# A nanobody against an expansin-like EG45 domain-containing protein

Target, from Pentapetalae (possibly one domain of the protein): MSKPSSLHLLPWLPTFFLFAHLFHASLADLGTASQYSPPYTPTECYGSDATQFPSSNFFAAAGEGIWDNGAACGRQYLISCINSILPRACKHGETIQIKIVDRAQTALSKPIKEGTTMVLSNAALAAIADPNAPSLNIDFRQV

Starting nanobody (VHH): DVQLVESGGGLVQPGGSLRLSCAASESIFNNNNMAWYRQGPGEQRELVAVISSRGSTYYADSVKGRFTISRDNAKNMVYLLMSNLRPEDTAVYYCNRISGGPWGQGTQVTVSS

Modelled complex:
């Protein structure tokens, strides 16, 4: 079998346990995404402060399933497109990192499809899919 | 280490069955959603089936009800049981994590009478 998956084999468990937490990757999960268009401010996370938006323009508004009572603000995810109702919409193998800047429920601009796990900026969606896709199934993982 | 090794392909008649296997390295497999893709002659690679890190599954409409994806987390293995095969299922089949990375060589499935 493979090497031990547990890091508790070491006698310095308290210190090693702290470092082991720093090395654990989060689980990738399945979700959905739609997109929204400008205006992107004001946001529930940052109000009118657009300096909080990543320079990549890869940002999103959190759906209620990941909003986490506002703790979602500033969280970053690696996301990839699985498929869409638009045939062949995904750019398979493309992965981007997005930052949560808003709550989808209260965002000024409404998404093409409501109720998704997250709502991507136009730039973020276009990086992983056909920009005409109304929604995507996505792979996502917090980083 | 070995990245991805697909196996189990072959020549079958229409209506036949095959079981594909994928051995993945820990870095590709652990905590990732895994998928099978296929690429037919002159076509782009397309998604066939997904199995999440938690075991949830999704299938392309063209294979729903005929194919079953599964995973063995202890062995870092992903499987695709293909039943009631049709000529249009002819392709090279690849596995990978959804987020991408290096591809294996794939395994050829050919369905012809």
């Amino acid at each position: 079998m493979s090497k031990p998956s547990s890091l508790h084999l070491l006698p310095w468990l308290p210190t090693f346990f702290l470092f082991a937490h720093l090395f654990h990757a989060s689980l990738a999960d399945l979700g959905t995404a739609s997109q929204y268009s400008p205006p992107y401010t004001p946001t529930e996370c940052y109000g009118s402060d657009a300096t909080q938006f990543p320079s990549s323009n890869f940002f999103a508004a959190a759906g209620e399933g990941i909003w986490d009572n506002g703790a979602a603000c500033g969280r970053q995810y690696l996301i990839s497109c699985i498929n869409s109702i638009l045939p062949r919409a995904c750019k398979h193998g493309e992965t981007i990192q997005i930052k949560i800047v808003d709550r989808a429920q209260t965002a000024l601009s409404k998404p093409i499809k409501e109720g998704t796990t997250m709502v991507l900026s136009n730039a973020a969606l276009a990086a992983i899919a056909d920009p005409n896709a109304p929604s995507l199934n996505i792979d996502f993982r917090q980083v | 280490d070995v990245q991805l090794v697909e196996s189990g392909g072959g020549l079958v008649q229409p209506g036949g069955s095959l079981r594909l296997s994928c051995a993945a390295s820990e870095s590709i497999f652990n905590n990732n959603n895994m998928a099978w893709y296929r690429q037919g002659p002159g076509e782009q690679r397309e998604l066939v089936a997904v199995i999440s890190s938690r075991g949830s599954t999704y299938y392309a409409d063209s294979v729903k009800g005929r194919f079953t994806i599964s995973r063995d987390n202890a062995k870092n293995m992903v499987y695709l049981l293909m039943s009631n095969l049709r000529p249009e299922d002819t392709a090279v089949y690849y596995c990978n994590r959804i987020s991408g990375g290096p591809w294996g060589q794939g395994t050829q499935v050919t369905v012809s009478s």

The site combines target Leu27 and Ala28, in a loop, with strand residues including Asp29, Leu30, Ile82, Asn83, Asp139 and Arg141. Numbering is sequential along each chain, not by an antibody scheme.

All structures, and all verdicts on whether binding rises, falls or holds, are computed rather than measured. Each step makes one mutation in the baseline, the best design so far.

## Around target residues 27 to 30

Problem 1. Binder Ser53, in CDR2, hydrogen-bonds to the backbone of target Ala28. What happens to binding with S53G?

Solution. Binding is predicted to stay level, and the baseline is kept. Gly53 loses the bond and only grazes target Leu27, suggesting that this bond contributes little.

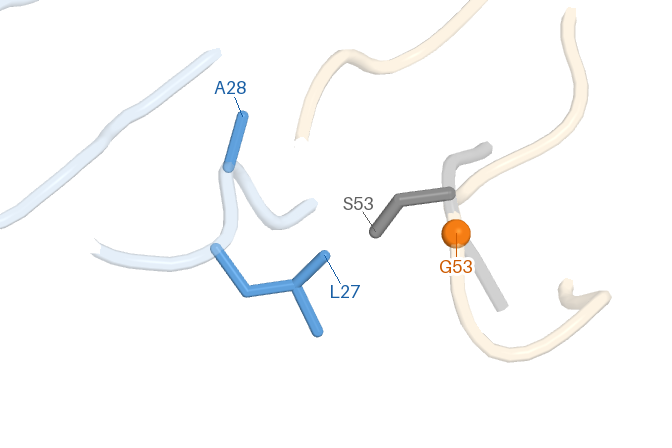
S53G beside target Leu27 and Ala28, with the old side chain gray, the new one orange and target residues blue. Dashes in these pictures mark polar contacts in a single prediction; some don't hold up in repeat predictions, and the text doesn't count them.

Problem 2. Binder Asn33, in CDR1, rests against target Ala28 and Leu30 and hydrogen-bonds to Asp139 and the Asp29 backbone. Could N33S cost the binder some grip?

Solution. No, the predicted grip is about the same, and Asn33 stays. Ser33 keeps the Asp139 bond. Binder Ser52 and Ser53 gain bonds to target Asp29 and Ala28, perhaps offsetting losses that include the bond from binder Asn31 to target Arg141.

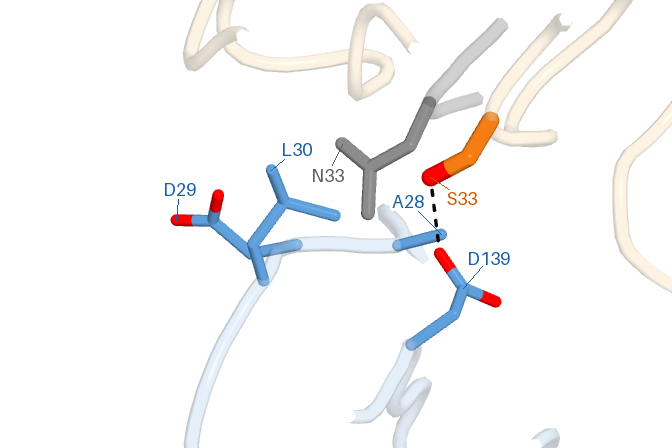
N33S with target Ala28, Asp29, Leu30 and Asp139.

Problem 3. How would N33K, replacing that same partner of target Asp139, change engagement?

Solution. Predicted engagement weakens greatly, and no reliable bound arrangement emerges. Lysine could in principle pair with aspartate, but is probably too long here.

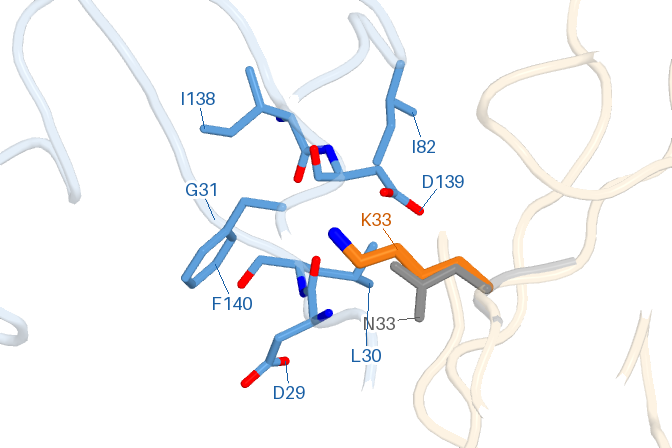
N33K laid onto the baseline pose, near target Asp29, Leu30, Ile82 and Asp139.

Problem 4. Binder Asn31, in CDR1, lies against target Leu27 and makes backbone hydrogen bonds with Ala28 and Arg141. Suppose N31W were present: would the binder be poorer?

Solution. Yes, it is predicted to be far poorer. Its placement is uncertain, but the bulky indole may disturb those backbone bonds.

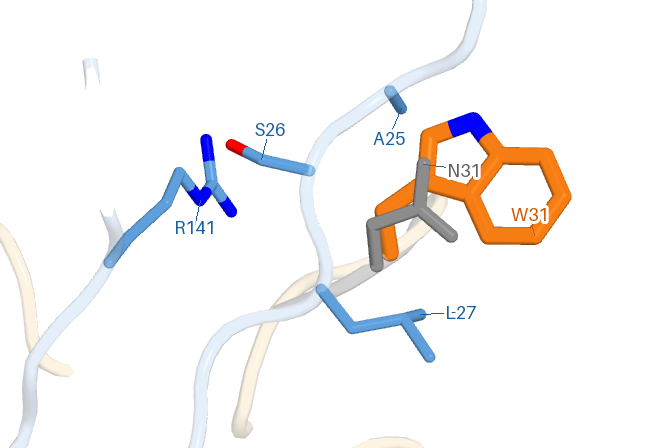
N31W with target Ala25, Ser26, Leu27 and Arg141.

## Across the target's strands

Problem 5. Binder Ile98, in CDR3, sits against target Ile82 and Asp139. What happens to binding with I98Y?

Solution. Binding is expected to deteriorate, and the new contacts cannot be assigned with confidence. A compact aliphatic side chain may fit this surface better than a long aromatic one.

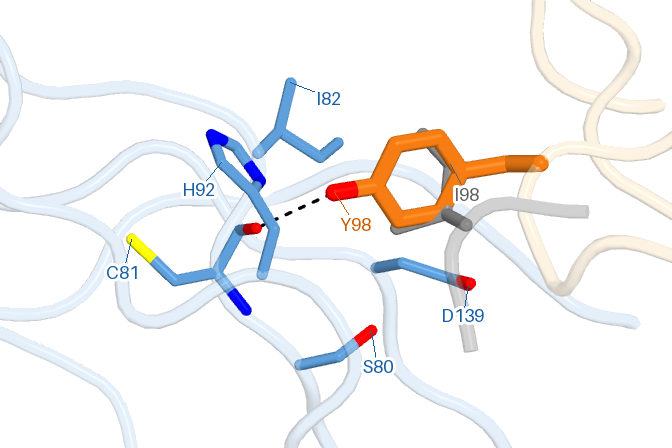
I98Y with target Ser80, Cys81, Ile82, His92 and Asp139.

Problem 6. Binder Asn32, in CDR1, hydrogen-bonds to target Arg141. Could N32F loosen the grip?

Solution. Yes, the computed grip loosens sharply, leaving no dependable pose. A likely reason is that phenylalanine adds bulk while offering arginine no oxygen to bond with.

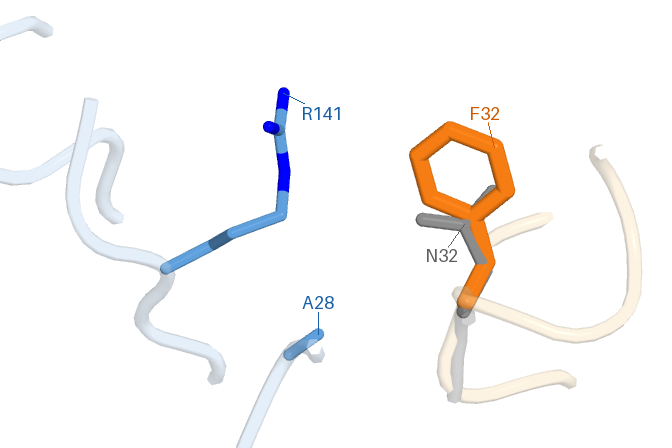
N32F with target Ala28 and Arg141.

Problem 7. How would N32L, at the same contact with target Arg141, change engagement?

Solution. Modelled engagement weakens, and the pose is again uncertain. Leucine is close to asparagine in size, which points to the missing polar amide as a cause.

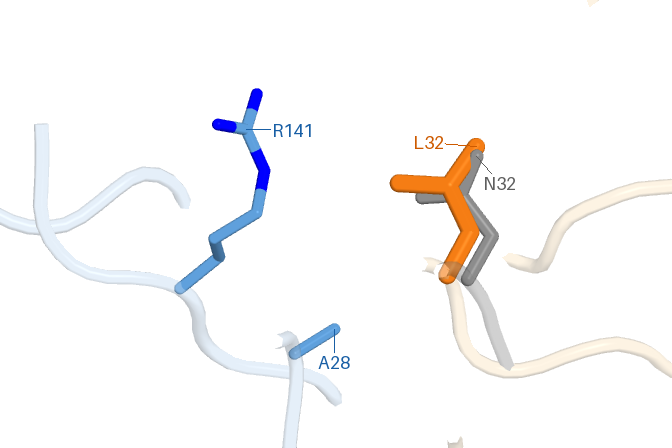
N32L with target Ala28 and Arg141.

Problem 8. Binder Ser52, in CDR2, touches target Leu30. Would the binder be poorer with S52F?

Solution. Yes, much poorer by prediction, with no trustworthy placement. Although leucine is a good hydrophobic partner, there is probably too little room for a ring.

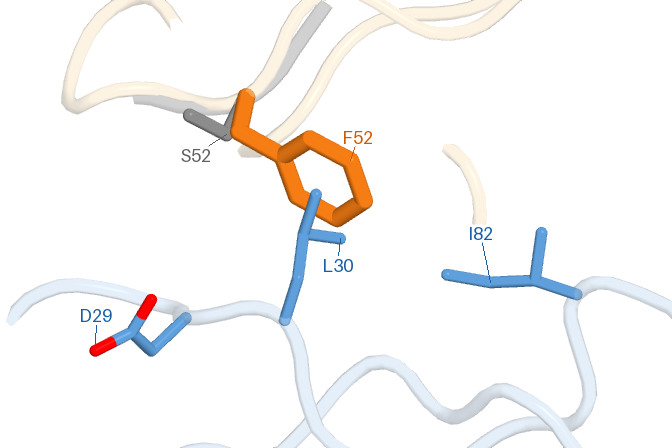
S52F laid onto the baseline pose, near target Asp29, Leu30 and Ile82.

Problem 9. Binder Asn33 bridges target Asp139 and the Asp29 backbone. What happens to binding with N33Q?

Solution. Predicted binding deteriorates severely, and the contacts are unresolved. Glutamine keeps the amide but adds a methylene, so even a little extra length seems too much.

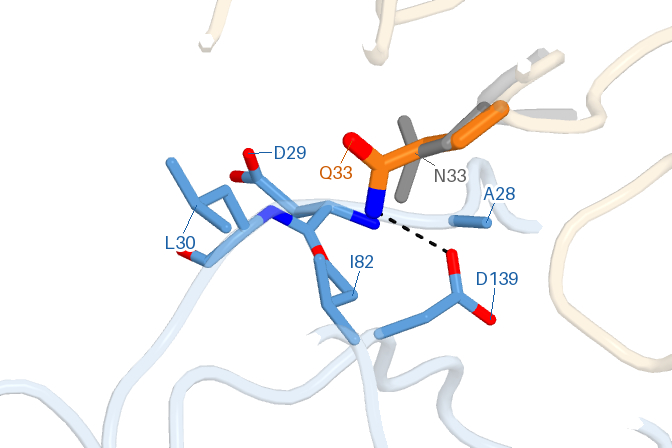
N33Q with target Ala28, Asp29, Leu30, Ile82 and Asp139.

Problem 10. Could N33R, replacing the bridge between those two target aspartates, cost some grip?

Solution. Yes, the expected grip is far looser, and no convincing pose is found. As with lysine, size appears to outweigh complementary charge. The starting design remains the baseline.

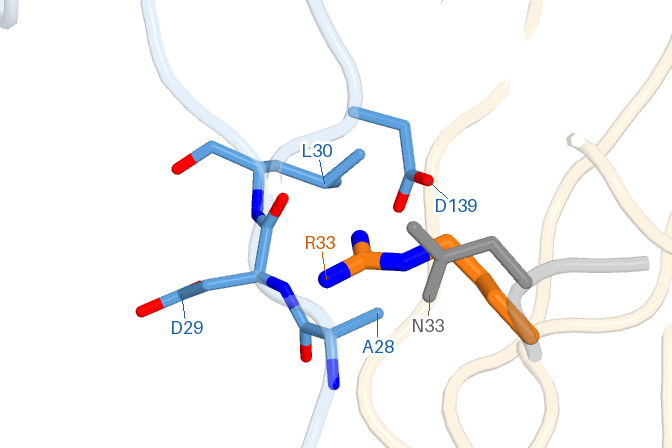
N33R with target Ala28, Asp29, Leu30 and Asp139.

## CDR3 and the end of CDR2

Problem 11. Binder Gly100, in CDR3, only brushes target Gly93. How would G100Y change engagement?

Solution. Predicted engagement strengthens, and G100Y joins the baseline. Tyr100 makes no consistent target contact, but binder Ser99 gains a hydrogen bond to target Ser80, and binder Tyr58 settles against target Asn137. The benefit may be indirect, with the loss of flexible glycine steadying the loop.

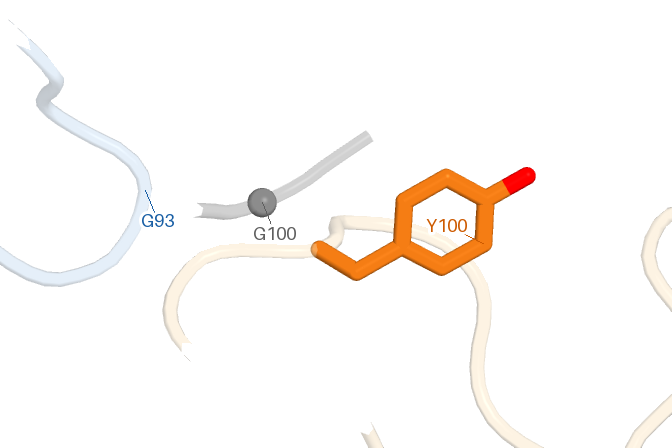
G100Y with target Gly93.

Problem 12. Binder Ser99, in CDR3, now bonds to target Ser80 and touches Gly93. Suppose S99K were present: would the binder be poorer?

Solution. Yes, a poorer binder is predicted. Lys99 finds no lasting partner, and binder Tyr58 loses its packing against target Asn137, although binder Tyr100 reaches target His92. Serine's short reach and hydroxyl probably suit this spot better.

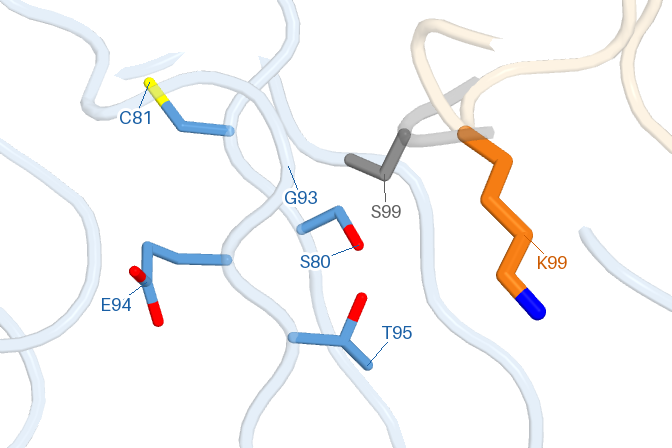
S99K with target Ser80, Cys81, Gly93, Glu94 and Thr95.

Problem 13. Binder Tyr58, in CDR2, lies against target Asn83 and Asn137 and hydrogen-bonds to both. What happens to binding with Y58L?

Solution. Binding is predicted to improve greatly, and Y58L is carried forward. Leu58 keeps only the packing against Asn137, while binder Ser99 gains a bond to target Thr95 and binder Tyr100 meets target His92. The smaller side chain may let the nanobody seat better, though the contacts do not fully explain so large a gain.

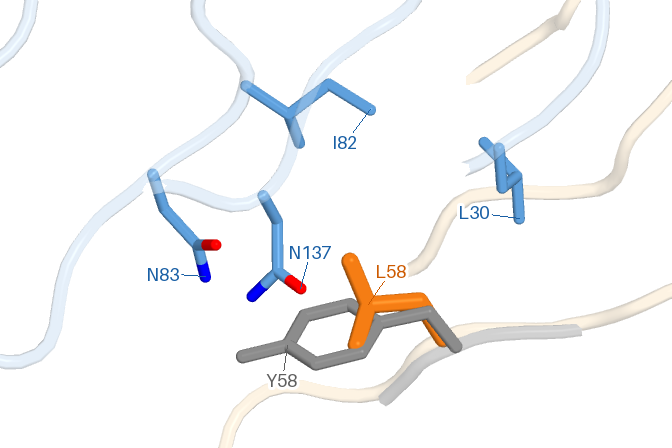
Y58L with target Leu30, Ile82, Asn83 and Asn137.

## Beside target Leu27 and Ala28

Problem 14. Binder Asn32 still hydrogen-bonds to target Arg141. Could N32Q cost some grip?

Solution. Yes, the modelled grip loosens. Gln32 only skims target Ala28 and Arg141, and the bonds from binder Asn31 to Arg141 and binder Ser99 to target Thr95 disappear. The position seems to need asparagine's length as well as its polarity.

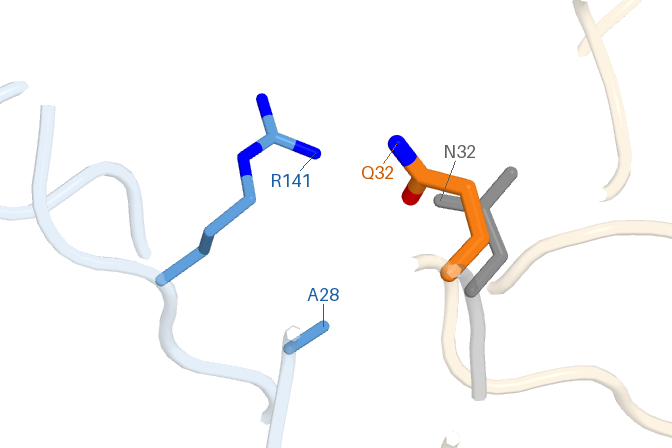
N32Q with target Ala28 and Arg141.

Problem 15. Binder Asn31 touches target Leu27 and makes backbone bonds with Ala28 and Arg141. How would N31G change engagement?

Solution. Computed engagement is essentially unchanged, so Asn31 stays. Gly31 gives up Leu27 but keeps both bonds. Taken with N31W, this suggests that the backbone does the work, provided the side chain stays out of the way.

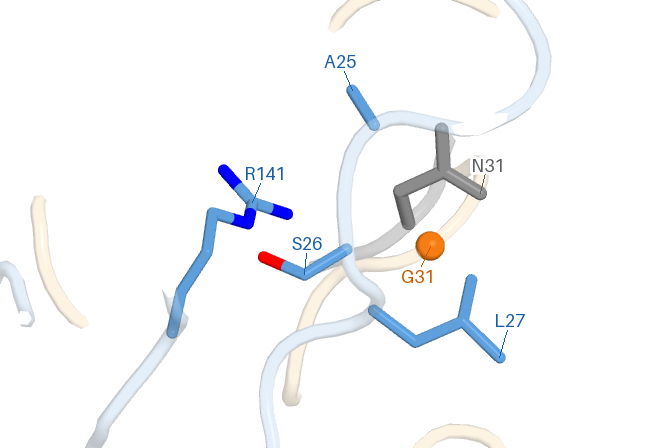
N31G with target Ala25, Ser26, Leu27 and Arg141.

Problem 16. Binder Ser53 bonds to the backbone of target Ala28. Would S53P make the binder poorer?

Solution. No, a better binder is predicted, and S53P enters the baseline. Pro53 nestles against target Leu27, although the salt bridge from binder Arg54 to target Asp29 and the bond from binder Ser99 to target Thr95 are lost. Nonpolar contact and a stiffer loop may outweigh those losses.

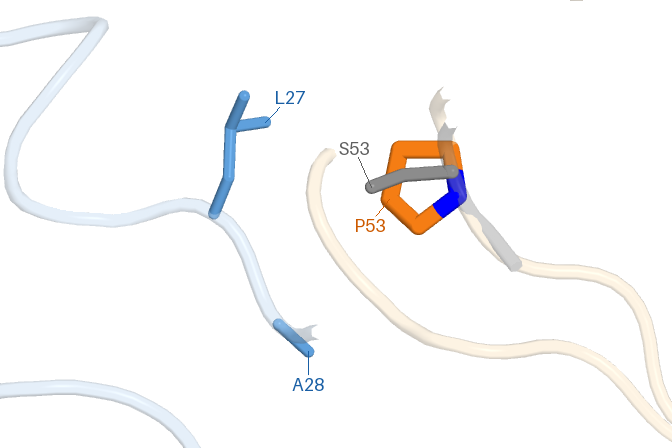
S53P with target Leu27 and Ala28.

Problem 17. Binder Asn33 lies against target Ala28, Asp29 and Leu30, still bonding to Asp139 and the Asp29 backbone. What happens to binding with N33W?

Solution. Predicted binding falls steeply, with no credible pose, and Asn33 stays. Tryptophan probably overfills the space, like the other larger replacements here.

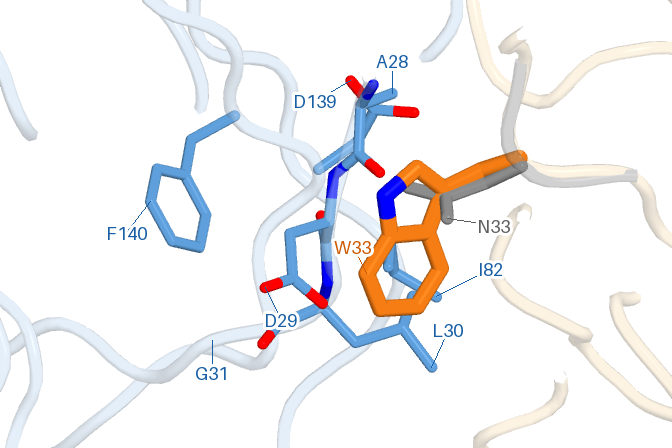
N33W laid onto the baseline pose, near target Ala28, Asp29, Leu30 and Asp139.

## The whole interface

The best design carries S53P/Y58L/G100Y and is predicted to bind far better than the start, with a confidently modelled interface.

Final sequence: DVQLVESGGGLVQPGGSLRLSCAASESIFNNNNMAWYRQGPGEQRELVAVISPRGSTLYADSVKGRFTISRDNAKNMVYLLMSNLRPEDTAVYYCNRISYGPWGQGTQVTVSS

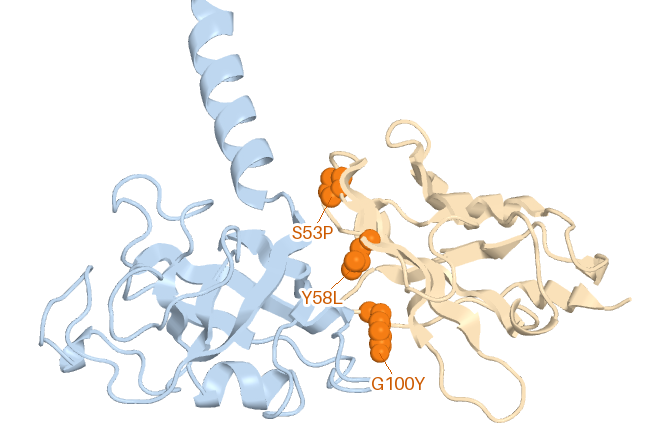
The final complex, with the target pale blue, the binder pale orange and side chains that differ from the start as orange spheres.

The predictions favor a compact, polar CDR1. Binder position 31 bonds through its backbone and tolerates glycine, Asn32 suits target Arg141, and position 33 needs a short partner for target Asp139, either asparagine or serine.

Around this core, they favor modest side chains that pack closely: binder Val50 and Ser52 on target Leu30, Pro53 on Leu27, and Leu47, Leu58 and Ile98 around Ile82. In CDR3 they prefer serine at 99 and tyrosine at 100, the latter ending up against target His92.

They disfavor large aromatics at binder positions 31, 32, 52 and 98, lysine at 99, and anything longer than asparagine at 32 or 33, even when its charge seems to match the target.